# Mutating an antibody Fv against a zinc/iron-chelating domain-containing protein

The target was a zinc/iron-chelating domain-containing protein, possibly just one domain of it. Its site combined helices, strands and an arginine-bearing loop.

Target sequence: MRSCGSCTLCCKVLRVEALDKPAGAWCPSCRKGIGCEIYETRPGECRTFGCLWLADEQFPAEMKPERSKIVIALESGGGRVGVYVDPDTPTAWKRPETYAMLKRMAAVQAGRRGQVIVFIRDRAIAVLPDRDEDLGAANVAGKAIHYRQNMMTGRIEVEVTDSAAAPAA

Starting Fv: VH: EVQLVESGPGLVQPSQSLSITCTVSGFSLTDYAVHWVRQSPGKGLEWLGVIDDNDSTFYNAAFISRLSITKDNSKSQVFFKMNSLQPNDTAVYYCDREINDDDDQEYWGQGTLVTVSA VL: DVLMTQSPLSLPVSLGDQASISCRSSQTLLFFFLYNFLEWYLQKPGQSPKLLIYKASNREYGVPDRFSGSGSGTDFTLKISRVEAEDLGVYYCFQDYGLPYTFGGGTKLEIK

Computed backbone of the complex, before any changes:
């Protein structure tokens, strides 16, 4: 059974709204290489996070996030594959074997209402079977990423919207 | 208590349009996807489409040319419209709330029978 | 489309029997070694379908532990360890791996 061991990369790459922690900055509660100092009381965002390398023992050993510089998570019951890249190695997701794996994931997700999104600090990139689409600063509070099937072409279109908009009282 | 109730016309003439309203209570349409499924003796259960919590829609390709699913979050209503009905579209039509990431359960409406006259 | 094939079409039983229902998909439903996007439903007479099992083996809330789902990839089984009168009806498998989502043809569990 896998454990994090010395890996603490998720404490860097994840955005945590409850702690006002931006993506790509080390969490102040993290002892790098050791673990989370507030593990028992960590926010819900951290509790629901699932590192694929930990969850799937058949996932390649070399994809351990401290080595690969990527944290991959299956989110929303599989509706999103989140690919969280260490911003100090921003092209880690483009390594040939890694990128091929992400494109295979994208092909499966396209057929089931799922997403594959690469996150590098505030930047989000949708990985689609036919293209990668840069979404700009979509990895910030109040933004949501939506997929929609184009009725004429069958192609997946990607839209970024404001997720926190409330109706006028 | 979570509830979904389909309201439809009962009888439809051939080539005309079908409109069904799914009225929901006990949850918000901004939190859950709602699916449409029909059941007929000849074809069994058929998945027709879904509208998710962010208004994105996905349709069964067999129906995409004549099906539209929309909703009004403030009225807690999902609207199903299908054009050009034929007698083989006679079925019970259901709306169904998908499980989200929370510890939830799935809920179906009771269904509404739609008969397309021969 | 993913074809979902159930067997048997009709399963006559006595109360207290074990029942086993098979579902085969025309392509894999396994997502990255973690999730089989396969569900089982029971439709009792005059009712809408009710979810019993999701992700191939997880019981829905309120479903008795005499129901168990198993299998992976393309071959799936629903077992009922001791059939009760309330278990009678038509069982459907369903895939939500890929659009369009599809149901099996059903298996009627009935008293012999």
């Amino acid at each position: 059974m896998r454990s994090c061991g010395s890996c603490t990369l998720c404490c860097k790459v994840l955005r945590v709204e409850a702690l006002d922690k931006p993506a790509g900055a080390w969490c102040p509660s993290c002892r790098k290489g050791i673990g989370c100092e507030i593990y028992e009381t960590r926010p819900g965002e951290c509790r629901t996070f699932g590192c694929l390398w930990l969850a799937d023992e058949q996932f390649p050993a070399e994809m351990k996030p401290e080595r690969s510089k990527i944290v991959i998570a299956l989110e929303s019951g599989g509706g999103r594959v989140g690919v969280y890249v260490d911003p100090d190695t921003p092209t880690a997701w483009k390594r040939p074997e890694t990128y091929a794996m992400l494109k295979r994931m994208a092909a499966v997700q396209a057929g089931r209402r799922g997403q594959v999104i690469v996150f590098i600090r505030d930047r989000a990139i949708a990985v689609l079977p036919d293209r990668d689409e840069d979404l700009g600063a979509a990895n910030v509070a109040g933004k949501a990423i939506h997929y929609r099937q184009n009725m004429m072409t069958g192609r997946i279109e990607v839209e970024v919207t404001d997720s926190a908009a409330a109706p006028a009282a | 208590e979570v509830q979904l109730v389909e309201s439809g016309p009962g009888l439809v003439q051939p080539s005309q349009s079908l409109s069904i309203t799914c009225t929901v209570s006990g949850f918000s349409l901004t939190d859950y996807a709602v699916h449409w499924v029909r059941q007929s003796p000849g074809k069994g259960l058929e998945w027709l489409g879904v509208i998710d919590d962010n208004d994105s829609t996905f349709y069964n390709a067999a129906f995409i040319s004549r099906l539209s699913i929309t909703k009004d979050n403030s009225k807690s209503q999902v609207f199903f419209k299908m054009n050009s009905l034929q007698p083989n579209d006679t079925a019970v039509y259901y709306c169904d709330r998908e499980i989200n990431d929370d510890d939830d359960q799935e809920y179906w409406g009771q269904g509404t029978l739609v008969t397309v006259s021969a | 489309d993913v074809l979902m094939t159930q067997s048997p079409l009709s399963l006559p039983v006595s109360l207290g029997d074990q029942a086993s229902i098979s579902c085969r998909s025309s392509q894999t439903l396994l997502f990255f070694f973690l999730y089989n996007f396969l569900e089982w439903y029971l439709q009792k007479p005059g009712q809408s379908p009710k979810l019993l099992i999701y992700k191939a083996s997880n019981r829905e809330y309120g479903v008795p532990d005499r129901f168990s789902g198993s299998g992976s990839g393309t071959d799936f089984t629903l077992k009922i360890s001791r059939v009760e009168a309330e278990d009678l009806g038509v069982y459907y498998c369903f895939q939500d791996y890929g659009l369009p989502y599809t149901f099996g043809g059903g298996t009627k569990l009935e008293i012999k």

Plausible as they may look, all structures and binding effects here were computed, not measured. Antibody residues are marked HC (heavy chain) or LC (light chain) and numbered sequentially along each chain; unmarked residues belong to the target. Each step started from the incumbent, the best design so far.

## 1. HC F58W and LC F33G

HC Phe58 lay against Arg113 and Gln149, and LC Phe33 against Asp56 and Gln58. The predicted verdict was an improved binder, and both mutations were kept.

HC Trp58 added Tyr147 and Arg148 to its neighbors, while LC Gly33 only grazed Asp56. The broader ring probably helped by covering more of the target strand, although neither mutation was tested alone.

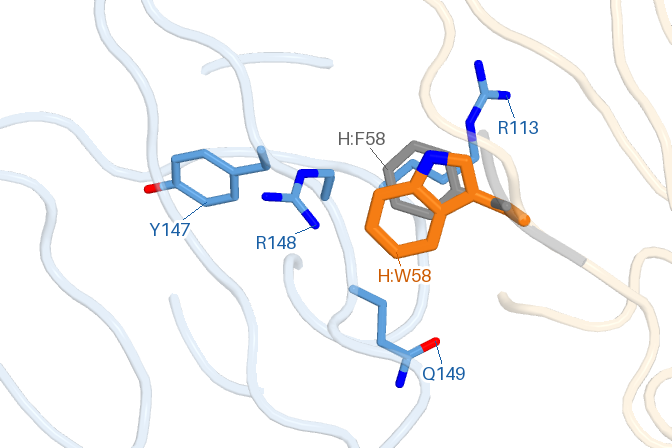
HC F58W, with the old side chain gray, the new one orange, and target Arg113, Tyr147, Arg148 and Gln149 blue. Each close-up shows one of several predicted models, with close polar atoms joined by dashes; the text follows the consensus of the predictions, so the two can differ.

## 2. LC K55Y and LC Y101I

LC Lys55 hydrogen-bonded to the Gly77 backbone, and LC Tyr101 to Arg113. With the incumbent as baseline, the pair left predicted affinity about level and was not adopted.

LC Tyr55 only brushed Gly77, and LC Ile101 made no lasting contact, so neither hydrogen bond seemed essential.

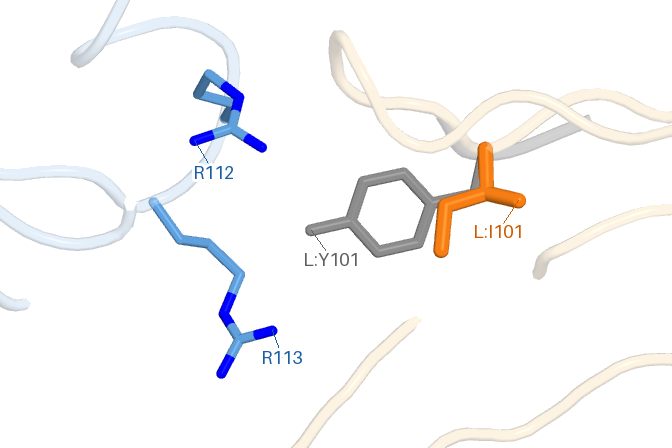
LC Y101I beside target Arg112 and Arg113.

## 3. HC S56H and LC Y101S

HC Ser56 lightly touched Tyr147 and Arg148, while LC Tyr101 bonded to Arg113. Modelling suggested poorer binding, so the incumbent stayed.

HC His56 met His146 and Arg148 and hydrogen-bonded to Glu159, but LC Ser101 lost contact. Elsewhere, some contacts formed while HC Ile64 left Met151 and LC Tyr97 lost its backbone bond to Arg112. This rearrangement may have cost more than it returned.

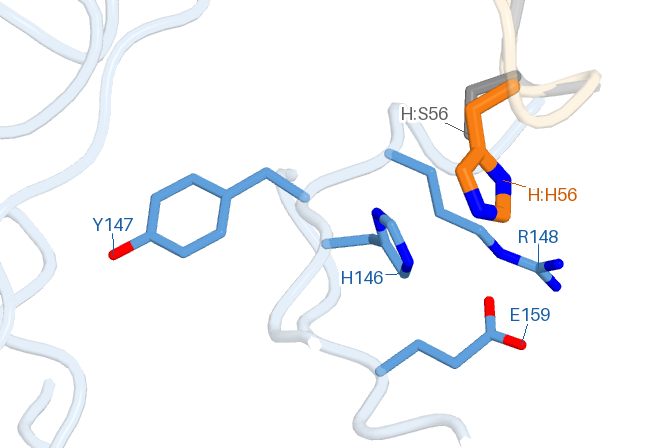
HC S56H with target His146, Tyr147, Arg148 and Glu159.

## 4. LC Y35N, LC L99I and LC Y101R

LC Tyr35 covered Leu74, Gly77 and Gly78. LC Leu99 shared a backbone hydrogen bond with Gly111 and touched Arg113, the partner of LC Tyr101. The variant showed a loss in computed affinity and was dropped.

LC Ile99 preserved the old contacts, but LC Asn35 and LC Arg101 held none. Losing the aromatic cover and putting a positive charge near the target's arginines were both plausible causes.

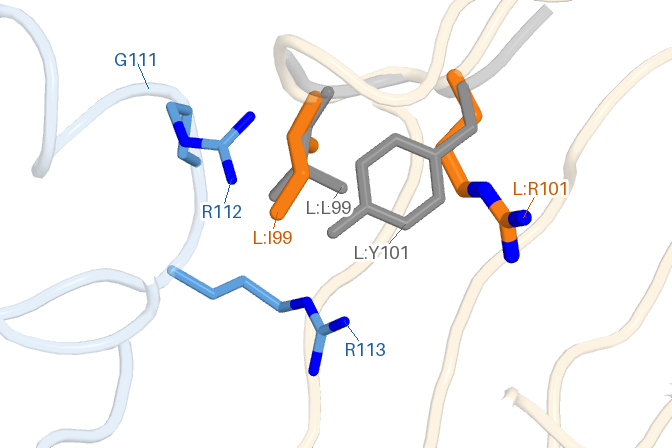
LC L99I and LC Y101R near target Gly111, Arg112 and Arg113.

## 5. HC D52I, LC F32W and LC L99Y

HC Asp52 grazed Arg113, LC Phe32 rested on Met105, and LC Leu99 engaged Gly111 and Arg113. The computed verdict was an impaired binder, which was discarded.

Each replacement touched more: HC Ile52 settled against Arg113, LC Trp32 added Leu52 and Arg104, and LC Tyr99 spread over Gly111 to Arg113. However, Arg113 lost its contact with HC Val50 and its bond to LC Tyr101, perhaps through crowding.

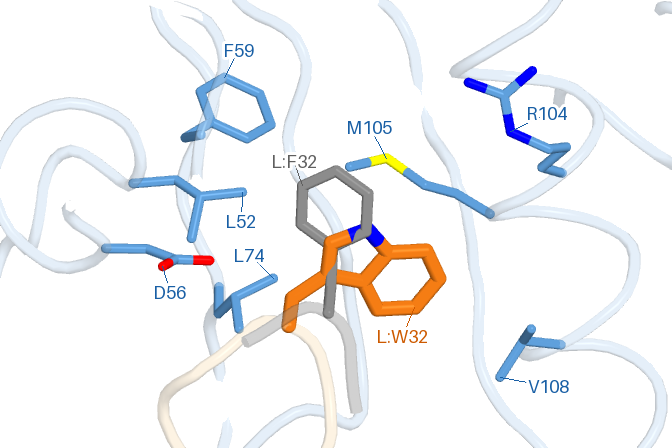
LC F32W among target residues including Leu52, Arg104 and Met105.

## 6. LC F31P and LC Y97W

LC Phe31 nestled against Leu74, Val108 and Gln109. LC Tyr97 touched Val108 and bonded through its backbone to Arg112. Relative to the incumbent, the pair lowered predicted affinity and was rejected.

LC Trp97 retained its contacts, whereas LC Pro31 kept only Val108. LC Phe32 gained Val81 and Gln109, but that probably could not offset a missing aromatic ring and proline's constraint on the loop.

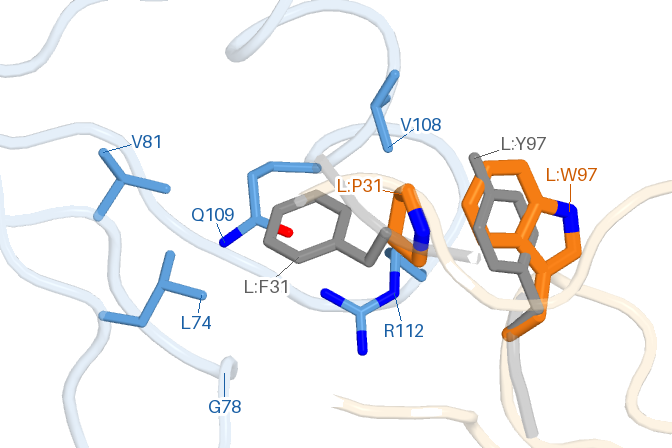
LC F31P and LC Y97W with target residues including Leu74, Val108, Gln109 and Arg112.

## 7. LC F32R and LC Y35W

LC Phe32 sat on Met105, and LC Tyr35 on Leu74, Gly77 and Gly78. The calculation suggested poorer binding, and neither mutation was kept.

LC Trp35 covered the same residues, while LC Arg32 traded Met105 for Leu74. A charge on this hydrophobic patch was the likelier problem, though the bulkier ring could also have contributed.

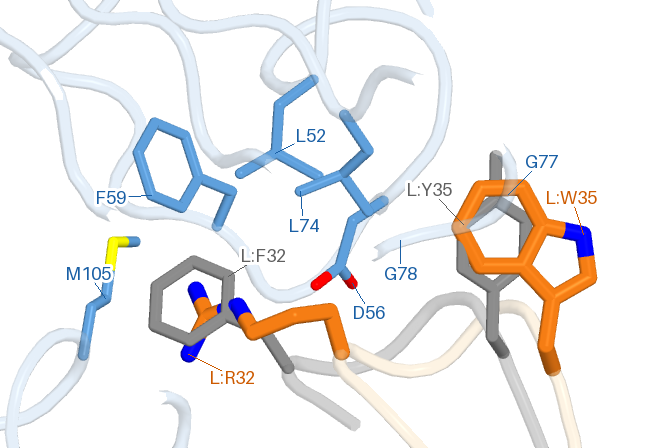
LC F32R and LC Y35W with target residues including Leu74, Gly77, Gly78 and Met105.

## 8. HC N54Y, HC D103Y and LC G98R

HC Asn54 hydrogen-bonded to His146, HC Asp103 had no stable contact, and LC Gly98 skimmed Gly111 and Arg112. This variant showed a gain in predicted affinity and became the incumbent.

HC Tyr54 lay across His146, Glu159 and Thr161, hydrogen-bonding to Glu159; the other two replacements gained no contacts. LC Leu99 also settled onto Gly111, and LC Tyr101 bonded to the Arg112 backbone. Wider strand coverage could explain the gain, but no mutation's share was isolated.

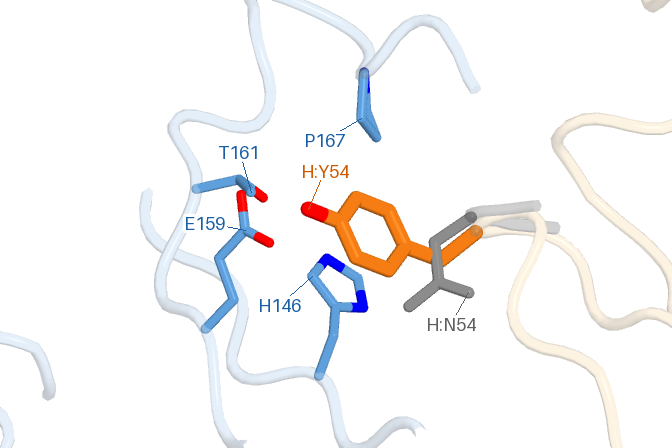
HC N54Y with target His146, Glu159, Thr161 and Pro167.

## 9. HC D102E and LC D96S

HC Asp102 had no persistent target contact, and LC Asp96 bonded through its backbone to Arg112. The predicted verdict was a roughly equivalent binder, so the incumbent remained.

HC Glu102 stayed unengaged, and LC Ser96 kept the bond, as one would expect of a main-chain interaction.

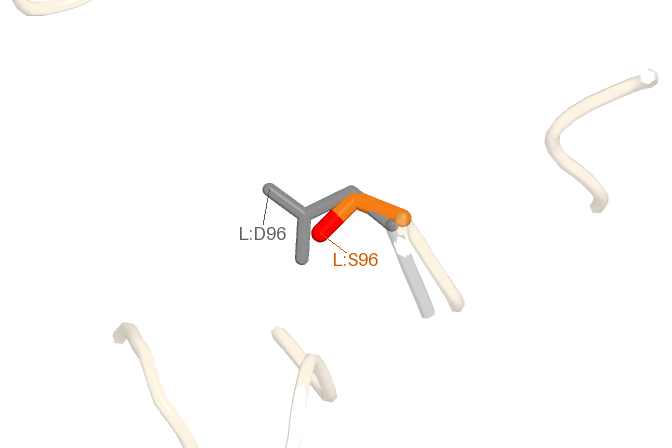
LC D96S, with no target residue near enough to draw.

## 10. HC S56G and LC D96S

HC Ser56 now bonded to the Tyr147 backbone and leaned on Arg148, while LC Asp96 held Arg112. The pair kept modelled affinity near baseline and was not retained.

LC Ser96 again preserved its bond. HC Gly56 merely brushed Arg148, and LC Tyr101 lost its bond to Arg112. The lost bonds may have been worth little, since water can satisfy such groups.

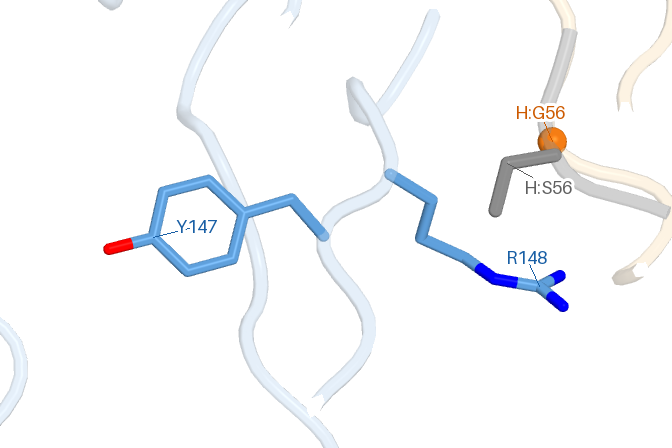
HC S56G beside target Tyr147 and Arg148.

## 11. HC Y54H, HC W58G and LC Y97Q

HC Tyr54 covered His146, Glu159 and Thr161; HC Trp58 spanned Arg113 and Tyr147 to Gln149; LC Tyr97 engaged Val108 and Arg112. Modelling suggested far poorer binding, and the variant was dropped.

The Fv could not be placed reliably, so there were no new contacts to interpret. Replacing three large aromatics together probably removed too much packing surface.

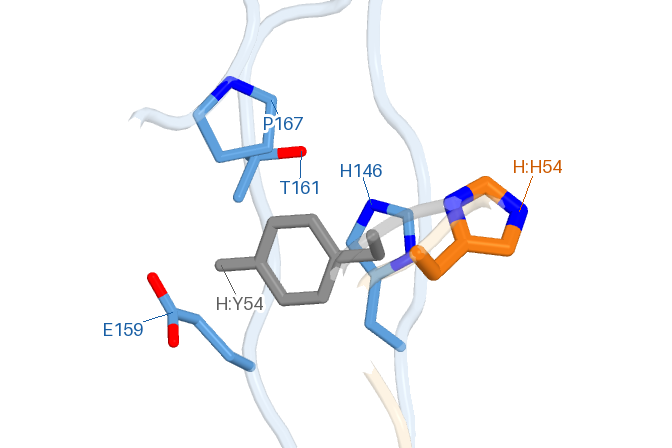
HC Y54H, overlaid on the incumbent's pose, with target His146, Glu159, Thr161 and Pro167.

## 12. HC A33D, HC D102E and LC L34A

HC Ala33 grazed Arg113, HC Asp102 was unengaged, and LC Leu34 rested on Ala55 and Leu74. The variant showed essentially no change in computed affinity and was set aside.

HC Asp33 formed a salt bridge with Arg113, but LC Tyr101 stopped packing there. LC Ala34 only skimmed Leu52 and Leu74, and HC Glu102 remained free. Gains and losses may have cancelled, or all been small.

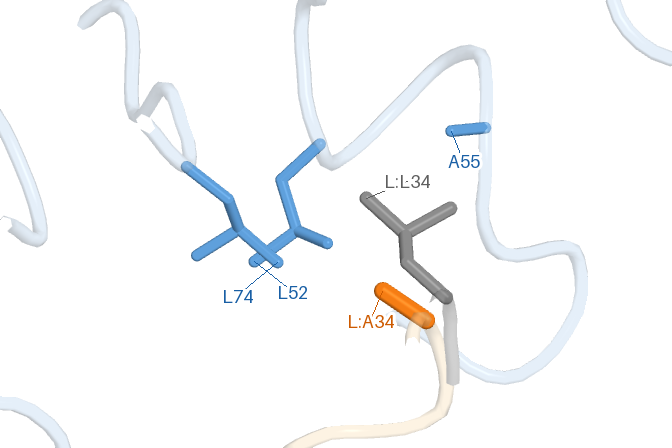
LC L34A with target Leu52, Ala55 and Leu74.

## 13. HC Y32H, HC S56G and HC D101G

Of the original residues, only HC Ser56 consistently touched the target, at Tyr147 and Arg148. The modelled verdict was a comparable binder, leaving the incumbent in place.

HC Gly56 grazed Arg148, the other replacements stayed unengaged, and HC Ile64 left Met151. That framework contact therefore looked dispensable too.

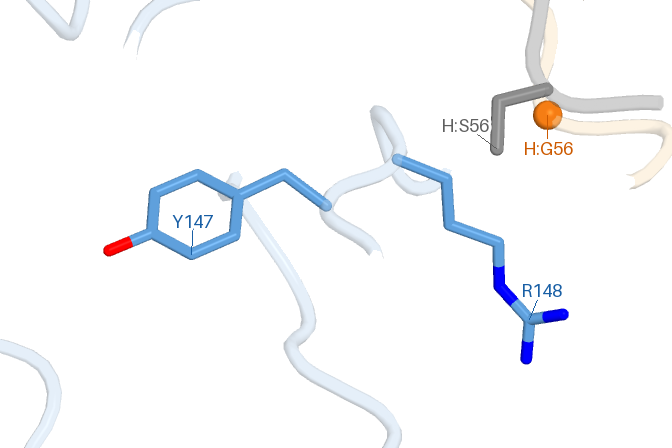
HC S56G next to target Tyr147 and Arg148.

## 14. HC A33D, HC S56G and LC D96S

HC Ala33 brushed Arg113, HC Ser56 engaged Tyr147 and Arg148, and LC Asp96 bonded to Arg112. Against the incumbent, predicted affinity stayed about level, and nothing was carried forward.

The HC Asp33 salt bridge returned, HC Gly56 skimmed Arg148, and LC Ser96 kept its bond. LC Phe32 left Val108, and LC Tyr101 again came off Arg113, suggesting that the bridge replaced an existing interaction.

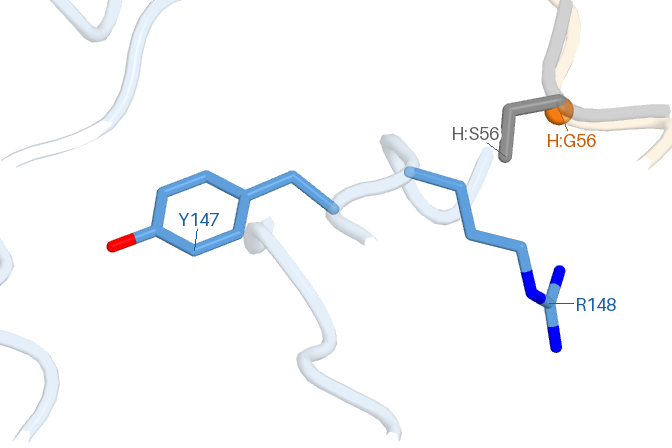
HC S56G with target Tyr147 and Arg148.

## 15. HC Y54F and HC D55G

HC Tyr54 lay on His146, Glu159 and Thr161 and bonded to Glu159; HC Asp55 had no regular partner. The calculation suggested largely unchanged binding, so the incumbent stood.

HC Phe54 kept the packing without the hydrogen bond, and HC Gly55 remained unengaged. The ring apparently mattered more than its hydroxyl.

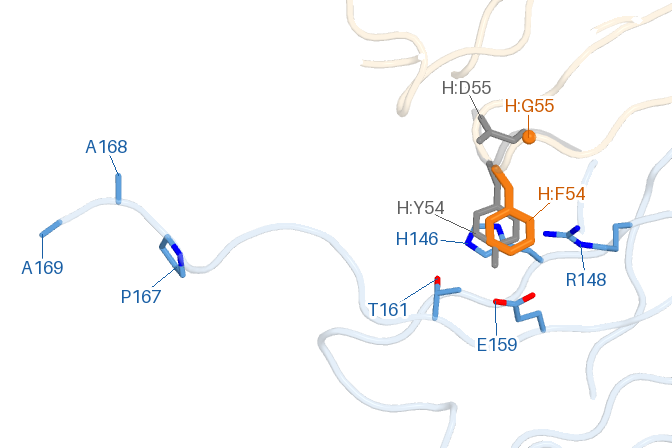
HC Y54F and HC D55G with target residues including His146, Arg148, Glu159 and Thr161.

## The final design and what the target wants

The best design came from step 8 and carried HC N54Y, HC F58W, HC D103Y, LC F33G and LC G98R. It was predicted to bind better than the starting Fv, with moderate confidence in the modelled interface.

Final Fv: VH: EVQLVESGPGLVQPSQSLSITCTVSGFSLTDYAVHWVRQSPGKGLEWLGVIDDYDSTWYNAAFISRLSITKDNSKSQVFFKMNSLQPNDTAVYYCDREINDDYDQEYWGQGTLVTVSA VL: DVLMTQSPLSLPVSLGDQASISCRSSQTLLFFGLYNFLEWYLQKPGQSPKLLIYKASNREYGVPDRFSGSGSGTDFTLKISRVEAEDLGVYYCFQDYRLPYTFGGGTKLEIK

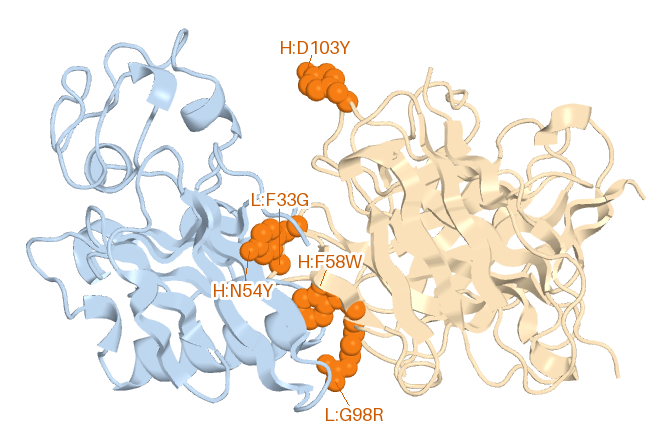
The final complex, with the target pale blue, the Fv pale orange, and side chains that differ from the start as orange spheres.

The predictions favored large aromatics along the target strands: tryptophan at HC 58, and tyrosine or phenylalanine at HC 54. They also favored keeping LC Phe31, LC Phe32 and LC Tyr35 over the hydrophobic patch around Leu74, Met105 and Val108. Because mutations came in groups, these preferences remain inferences.

The Gly111 to Arg113 loop was held by backbone bonds from LC 96, LC 97 and LC 99, packing from HC Val50 and LC Phe37, and a salt bridge from HC Glu98. An extra salt bridge brought no predicted net gain, while small residues were tolerated at HC 56, LC 33 and LC 34. The predictions argued against stripping the key aromatics, putting charge on the hydrophobic patch, or crowding Arg113.